# Substitutions in a nanobody against a bacterial polyhydroxyalkanoic acid system protein

The target was a bacterial polyhydroxyalkanoic acid system protein: MGMMKFDIPHSLPKEEVKQRVDQLLQYWGGKYGVKADWQGEGAKIVGKVMGIQMDASFVITDKAVEGEGTDPGMLLRGQAKSYLQKKFGSVLDPSKSLDQVKSSLD

Starting nanobody, numbered sequentially along the chain: AVQLQASGGGFVQPGGSLRLSCAASGFIFDLRAMGWFRQAPGKEREFVSAISRKDGSTYYADSVKGRFTISRDNSKNTVYLQMNSLRAEDTATYYCARARGPFRDDYRSLDSYDVWGQGTQVTVSS

All structures and effects on binding described here were computed rather than measured.

## p.Arg32Tyr

The substitution p.Arg32Tyr in the binder was expected to lower affinity for the target. In the parent, here the starting nanobody, Arg32 of CDR1 rested against target Val59, presumably through the aliphatic part of its side chain. Tyrosine could in principle cover a valine too, but the mutant could not be placed reliably on the target, so the loss went unexplained.

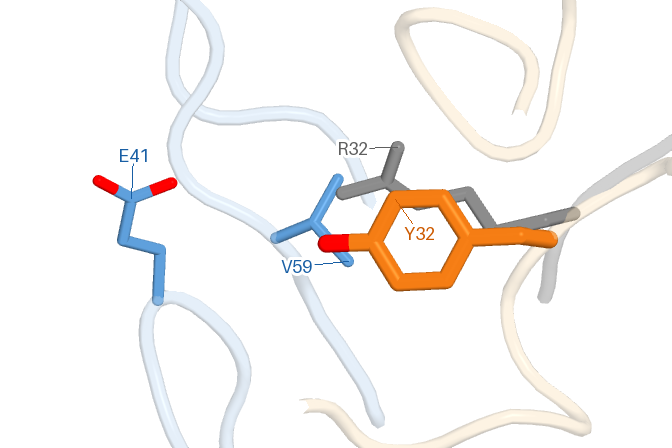
The site of p.Arg32Tyr, with the old side chain in gray, the new one in orange, and target Glu41 and Val59 in blue. Throughout, dashed lines are the polar contacts of just the one model drawn; the discussion ignores those that don't recur across predictions.

## p.Ile28Leu + p.Arg32Tyr + p.Leu110Ala

Predicted binding placed p.Ile28Leu + p.Arg32Tyr + p.Leu110Ala below the parent. Binder Ile28 in CDR1 had lain against target Gln39, Gly42, Ala43 and Lys44, while Leu110 in CDR3 had made no lasting contact. No dependable binding mode emerged. Since Tyr32 had already been unfavorable alone, the loss could not be pinned on the differently branched Leu28 or the smaller Ala110.

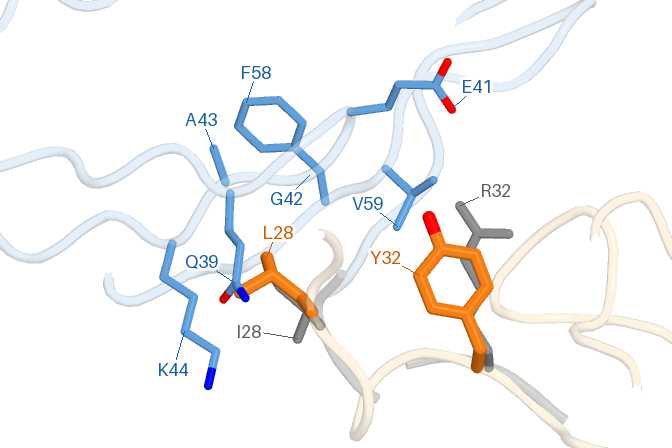
The sites of p.Ile28Leu and p.Arg32Tyr, with target residues including Gln39, Ala43, Lys44 and Val59.

## p.Phe27Asp + p.Ile28Val + p.Arg53Leu

According to the structural model, p.Phe27Asp + p.Ile28Val + p.Arg53Leu decreased binding. In the parent, the backbone of binder Phe27 hydrogen-bonded to target Gln39, and Arg53 in CDR2 formed a salt bridge with target Glu68. Leucine could not supply that charge, and valine offered less packing surface at position 28. Either might have mattered, as might the new aspartate, but the mutant's position on the target was uncertain.

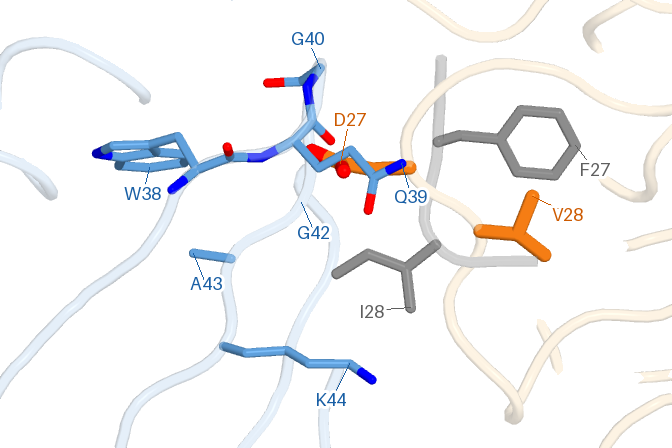
The substitutions p.Ile28Val and p.Phe27Asp laid onto the parent's pose, with target residues including Gln39, Gly40 and Lys44.

## p.Ala99Val

Judged against the parent, the p.Ala99Val mutant's predicted hold on the target was neither firmer nor looser. Position 99 in CDR3 made no persistent contact as either alanine or valine, and the extra bulk appeared to be tolerated. The substitution was not adopted.

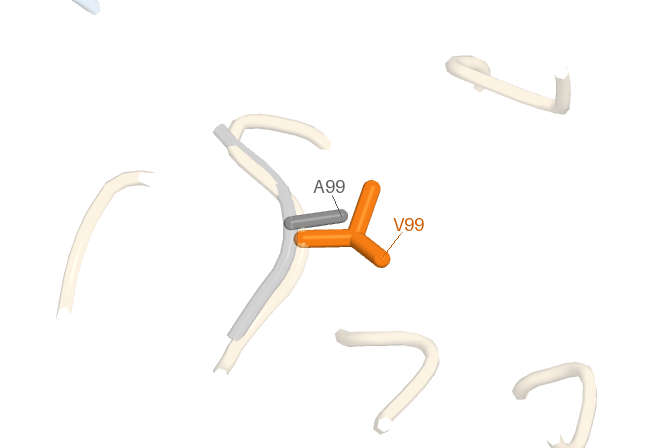
The site of p.Ala99Val, with no target residue near enough to be drawn.

## p.Phe103Val

The substitution p.Phe103Val amounted to a large downgrade in predicted binding. Phe103 in CDR3 had packed against target Lys5, Glu66 and Gly67, and the mutant had no well-defined placement. A glycine leaves the face of a strand exposed, which suits a broad, flat ring. Valine was probably too short to cover the same surface.

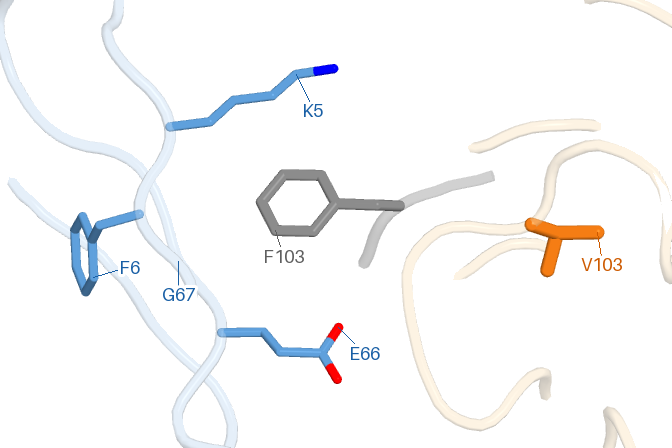
The substitution p.Phe103Val laid onto the parent's pose, with target Lys5, Phe6, Glu66 and Gly67.

## p.Ile28His + p.Arg32Tyr + p.Asp111Ser

Together, p.Ile28His + p.Arg32Tyr + p.Asp111Ser were expected to raise affinity greatly, and this mutant became the parent. Binder His28 kept isoleucine's packing against target Gln39, Gly42, Ala43 and Lys44 and added a hydrogen bond to the backbone of target Asp37. Binder Tyr32 took over the contact with target Val59, and position 111 in CDR3 still had no steady partner. Nearby, binder Leu31 exchanged its contact with target Phe58 for one with Lys44.

Histidine's ability to pack and hydrogen-bond at once offered a plausible explanation, especially as Tyr32 alone had been unfavorable. The substitutions arrived together, however, so none could be given the credit.

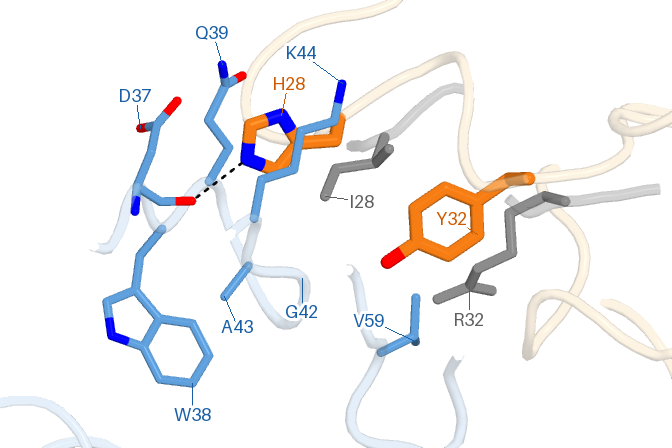
The sites of p.Ile28His and p.Arg32Tyr, with target residues including Asp37, Gln39, Lys44 and Val59.

## p.Ser52Thr

The prediction put p.Ser52Thr about level with the parent, which was retained. Although it lay in CDR2 beside the salt-bridging Arg53, position 52 did not engage the target consistently with either side chain. Threonine kept the hydroxyl and added a methyl group that apparently made little difference.

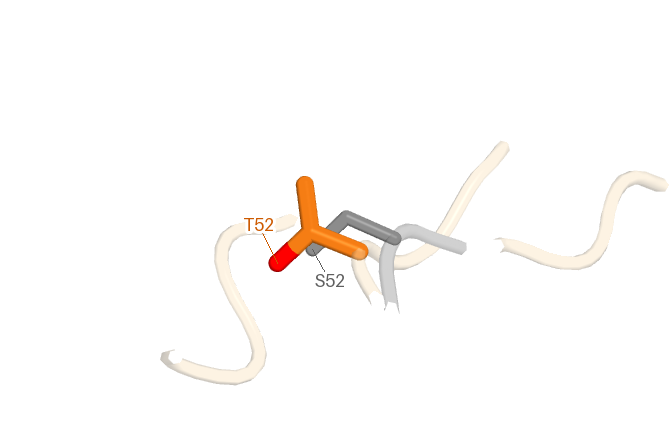
The site of p.Ser52Thr, with no target residue close enough to show.

## p.Gly26Ile

In the model, p.Gly26Ile sharply decreased binding. Gly26 in CDR1 had shared a main-chain hydrogen bond with target Gly40, and with isoleucine no convincing complex was found. A bulky, β-branched residue restricts the backbone and may have disfavored the loop shape needed for that bond.

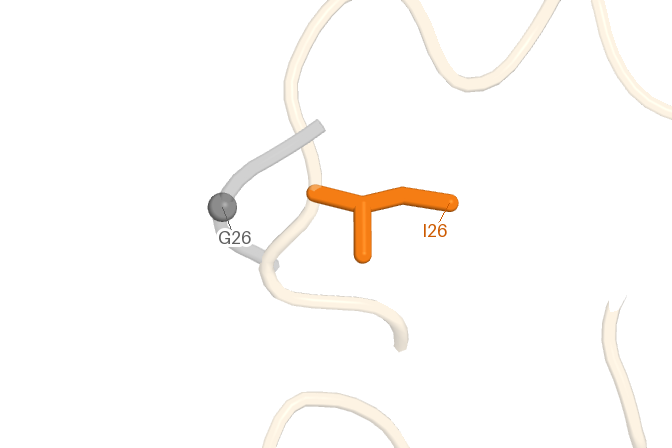
The substitution p.Gly26Ile laid onto the parent's pose, with no target residue near enough to be drawn.

## p.Ala99Val in the His28, Tyr32, Ser111 parent

Compared with this parent, the p.Ala99Val mutant had a firmer predicted hold, and it was carried forward. The same substitution had been neutral in the starting nanobody. Again neither residue made a stable contact with the target, so the contacts did not explain the gain. An indirect effect on the shape of CDR3, dependent on the surrounding sequence, was one possibility.

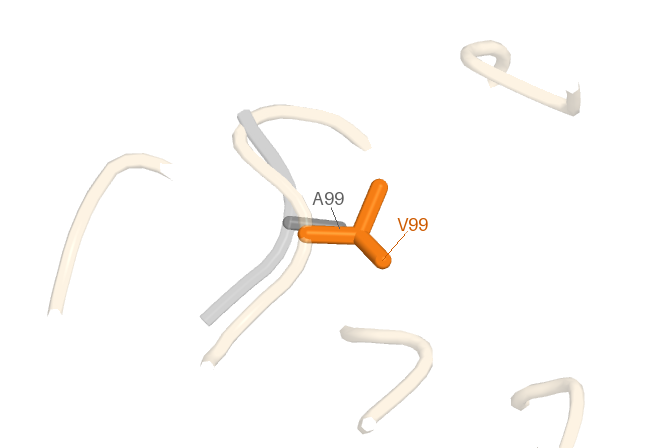
The site of p.Ala99Val, with no target residue within drawing range.

## p.Gly26Ala + p.Asp30Glu + p.Tyr32Thr

The combination p.Gly26Ala + p.Asp30Glu + p.Tyr32Thr was a major downgrade to modelled binding. All three CDR1 positions had touched the target: Gly26 bonded to the backbone of target Gly40, Asp30 formed a salt bridge with target Lys44, and Tyr32 lay on target Val59. The mutant had a less flexible backbone, a longer acidic side chain and no ring at position 32. Without a reliable structure or single substitutions, these effects could not be separated.

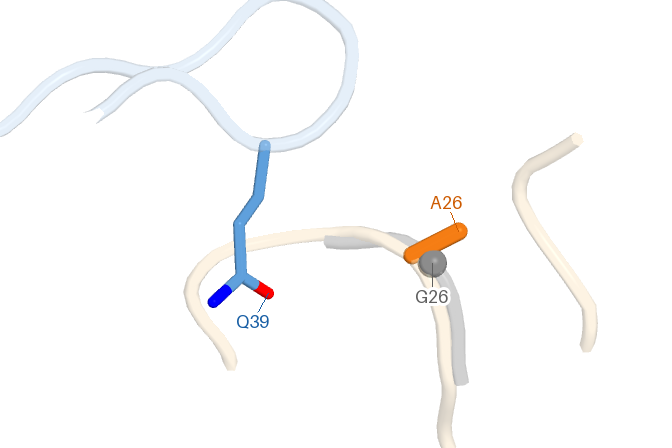
The site of p.Gly26Ala, with target Gln39.

## p.His28Leu

Introducing p.His28Leu was expected to lower affinity steeply. In this parent, binder His28 hydrogen-bonded to both target Gln39 and the Asp37 backbone while packing against Gln39, Gly42, Ala43 and Lys44. The mutant's binding mode was unresolved. Leucine offered similar bulk but no side-chain hydrogen bonds, which suggested that hydrophobic filling alone served this site less well.

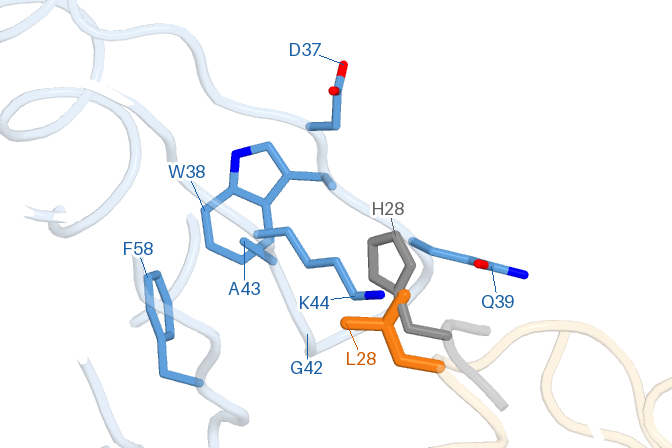
The site of p.His28Leu, with target residues including Asp37, Gln39, Ala43 and Lys44.

## p.Pro102Met

Computed binding placed p.Pro102Met above the parent, and the mutant became the new parent. Pro102 in CDR3 had contacted target Val59 and Glu66. Methionine spread across target Phe58, Val59, Gly67 and Glu68, and its backbone hydrogen-bonded to Glu66. The gain plausibly came from a long, flexible side chain fitting over the strands, together with a backbone NH that proline lacks.

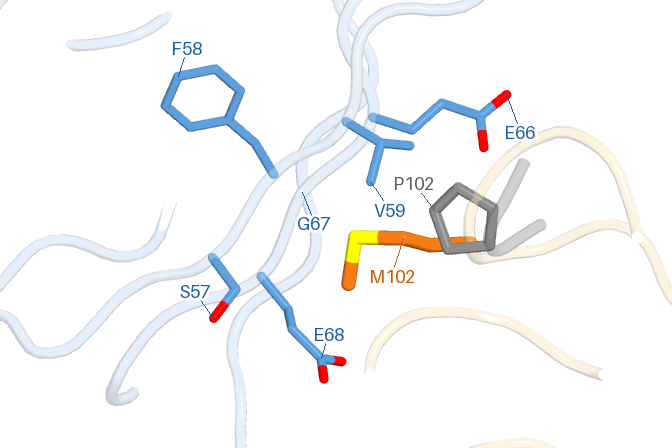
The site of p.Pro102Met, with target Ser57 to Val59 and Glu66 to Glu68.

## p.Phe27Arg

The model indicated that p.Phe27Arg greatly decreased binding. Binder Phe27 had only grazed target Gln39, so its direct contact did not account for such a loss, and the mutant gave no trustworthy arrangement to inspect. The ring may have supported the fold of CDR1 in a way that a charged, flexible arginine could not.

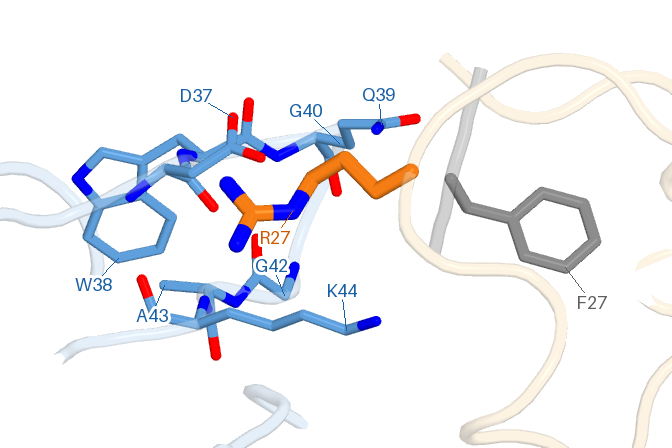
The substitution p.Phe27Arg laid onto the parent's pose, with target residues including Trp38, Gln39 and Gly40.

## p.His28Glu

Relative to the parent, the p.His28Glu mutant's predicted grip was far looser, and its placement was unclear. Binder His28 had hydrogen-bonded to target Asp37 and Gln39 and packed against Gln39, Ala43 and Lys44. Glutamate lacked both the ring and a side-chain hydrogen-bond donor, and it would have brought negative charge near target Asp37. Any attraction to target Lys44 apparently failed to compensate.

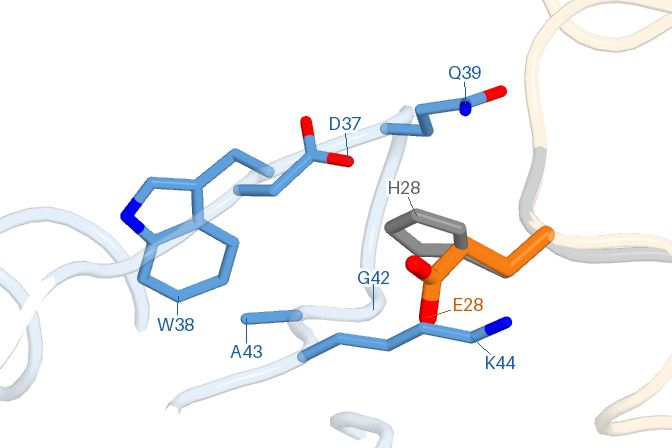
The substitution p.His28Glu laid onto the parent's pose, with target residues including Asp37, Gln39 and Lys44.

## p.His28Leu + p.Lys54Asn + p.Leu110Ala

The set p.His28Leu + p.Lys54Asn + p.Leu110Ala counted as a downgrade to predicted binding. Binder Leu28 packed against target Gln39, Gly42, Ala43 and Lys44 but made neither of histidine's hydrogen bonds. In CDR2, the Lys54 salt bridge to target Glu68 gave way to a glancing contact from asparagine, while position 110 remained without a regular partner. Binder Gly26 also lost its bond to target Gly40, and binder Leu31 its contact with target Lys44. The lost polar contacts were a likely cause, though each substitution's share was unknown.

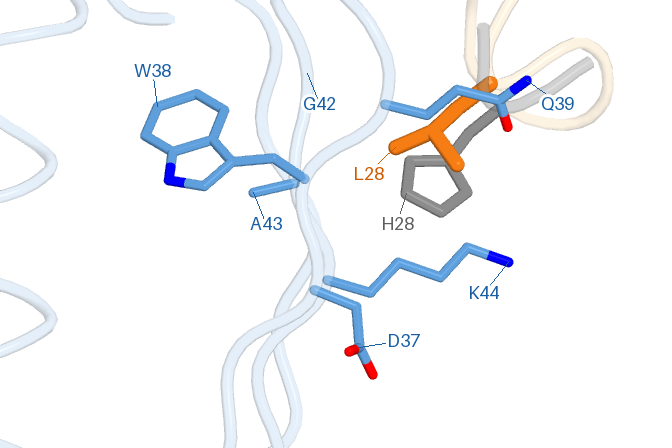
The site of p.His28Leu, with target Asp37 to Gln39 and Gly42 to Lys44.

## p.Phe27Gln + p.His28Asn + p.Leu31Glu

Combining p.Phe27Gln + p.His28Asn + p.Leu31Glu was expected to lower affinity severely, and no reliable complex was obtained. Binder Leu31 had rested on target Lys44, Ser57 and Val59, where a carboxylate would probably be costly to bury. Asparagine could hydrogen-bond but might have lacked histidine's reach toward target Asp37, and glutamine removed the ring at position 27. Any of the three could have contributed.

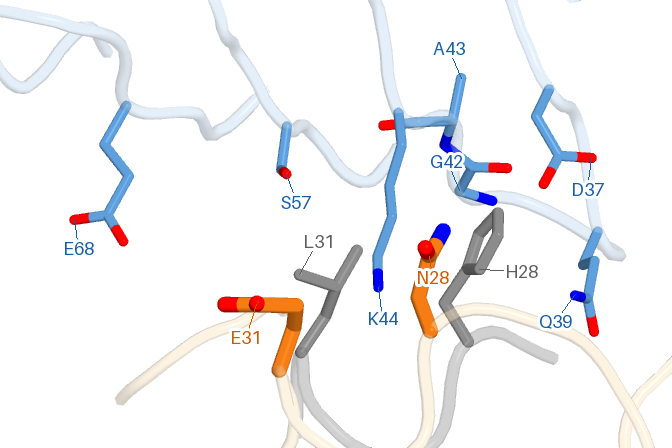
The substitutions p.His28Asn and p.Leu31Glu laid onto the parent's pose, with target residues including Asp37, Gln39, Lys44 and Ser57.

## p.Gly26Asp

In predicted binding, p.Gly26Asp stood roughly level with the parent and was not adopted. Binder Asp26 preserved the main-chain hydrogen bond to target Gly40, so glycine itself was not required. Aspartate adopts glycine-like backbone angles more readily than isoleucine does, which might explain why the two fared differently.

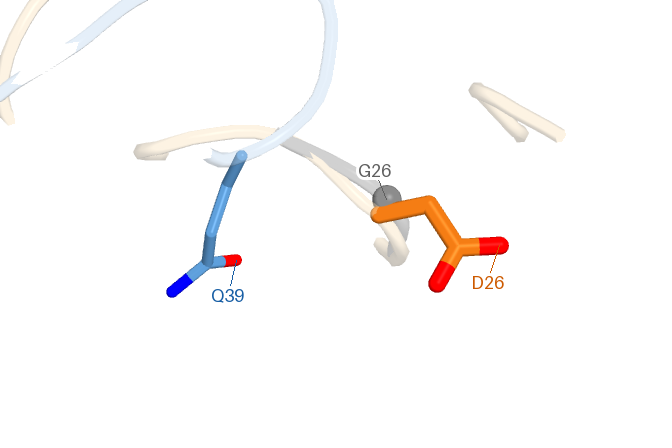
The site of p.Gly26Asp, with target Gln39.

## Final design: p.Ile28His + p.Arg32Tyr + p.Ala99Val + p.Pro102Met + p.Asp111Ser

The best design had a confidently modelled interface and was predicted to bind far better than the starting nanobody.

Final sequence: AVQLQASGGGFVQPGGSLRLSCAASGFHFDLYAMGWFRQAPGKEREFVSAISRKDGSTYYADSVKGRFTISRDNSKNTVYLQMNSLRAEDTATYYCARVRGMFRDDYRSLSSYDVWGQGTQVTVSS

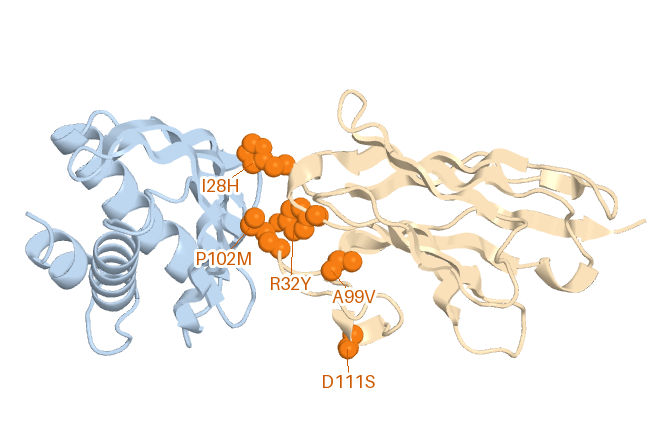
The whole final complex, with the target in pale blue, the binder in pale orange and side chains that differ from the start as orange spheres.

In CDR1, the predictions favored a side chain at position 28 that could both pack and hydrogen-bond, as histidine did with target Asp37 and Gln39. Around it, the best design kept a backbone at position 26 able to reach target Gly40, an aromatic residue at 27, an aspartate at 30 facing target Lys44, and leucine and tyrosine at 31 and 32 over target Val59.

In CDR3, they favored large hydrophobic side chains, methionine at 102 and phenylalanine at 103, lying across the target's strands with both backbones bonded to target Glu66. Valine at 99 helped without direct contact, but only in one background. The binder's basic residues met the target's acidic ones, Arg53 and Lys54 pairing with Glu68 and Arg98 with Glu41, although none was tested alone.

The predictions argued against isoleucine at binder position 26, arginine at 27, leucine or glutamate at 28, and valine at 103. On weaker evidence from combined substitutions, they also disfavored an acidic residue at 31 and the loss of positive charge at 53 or 54.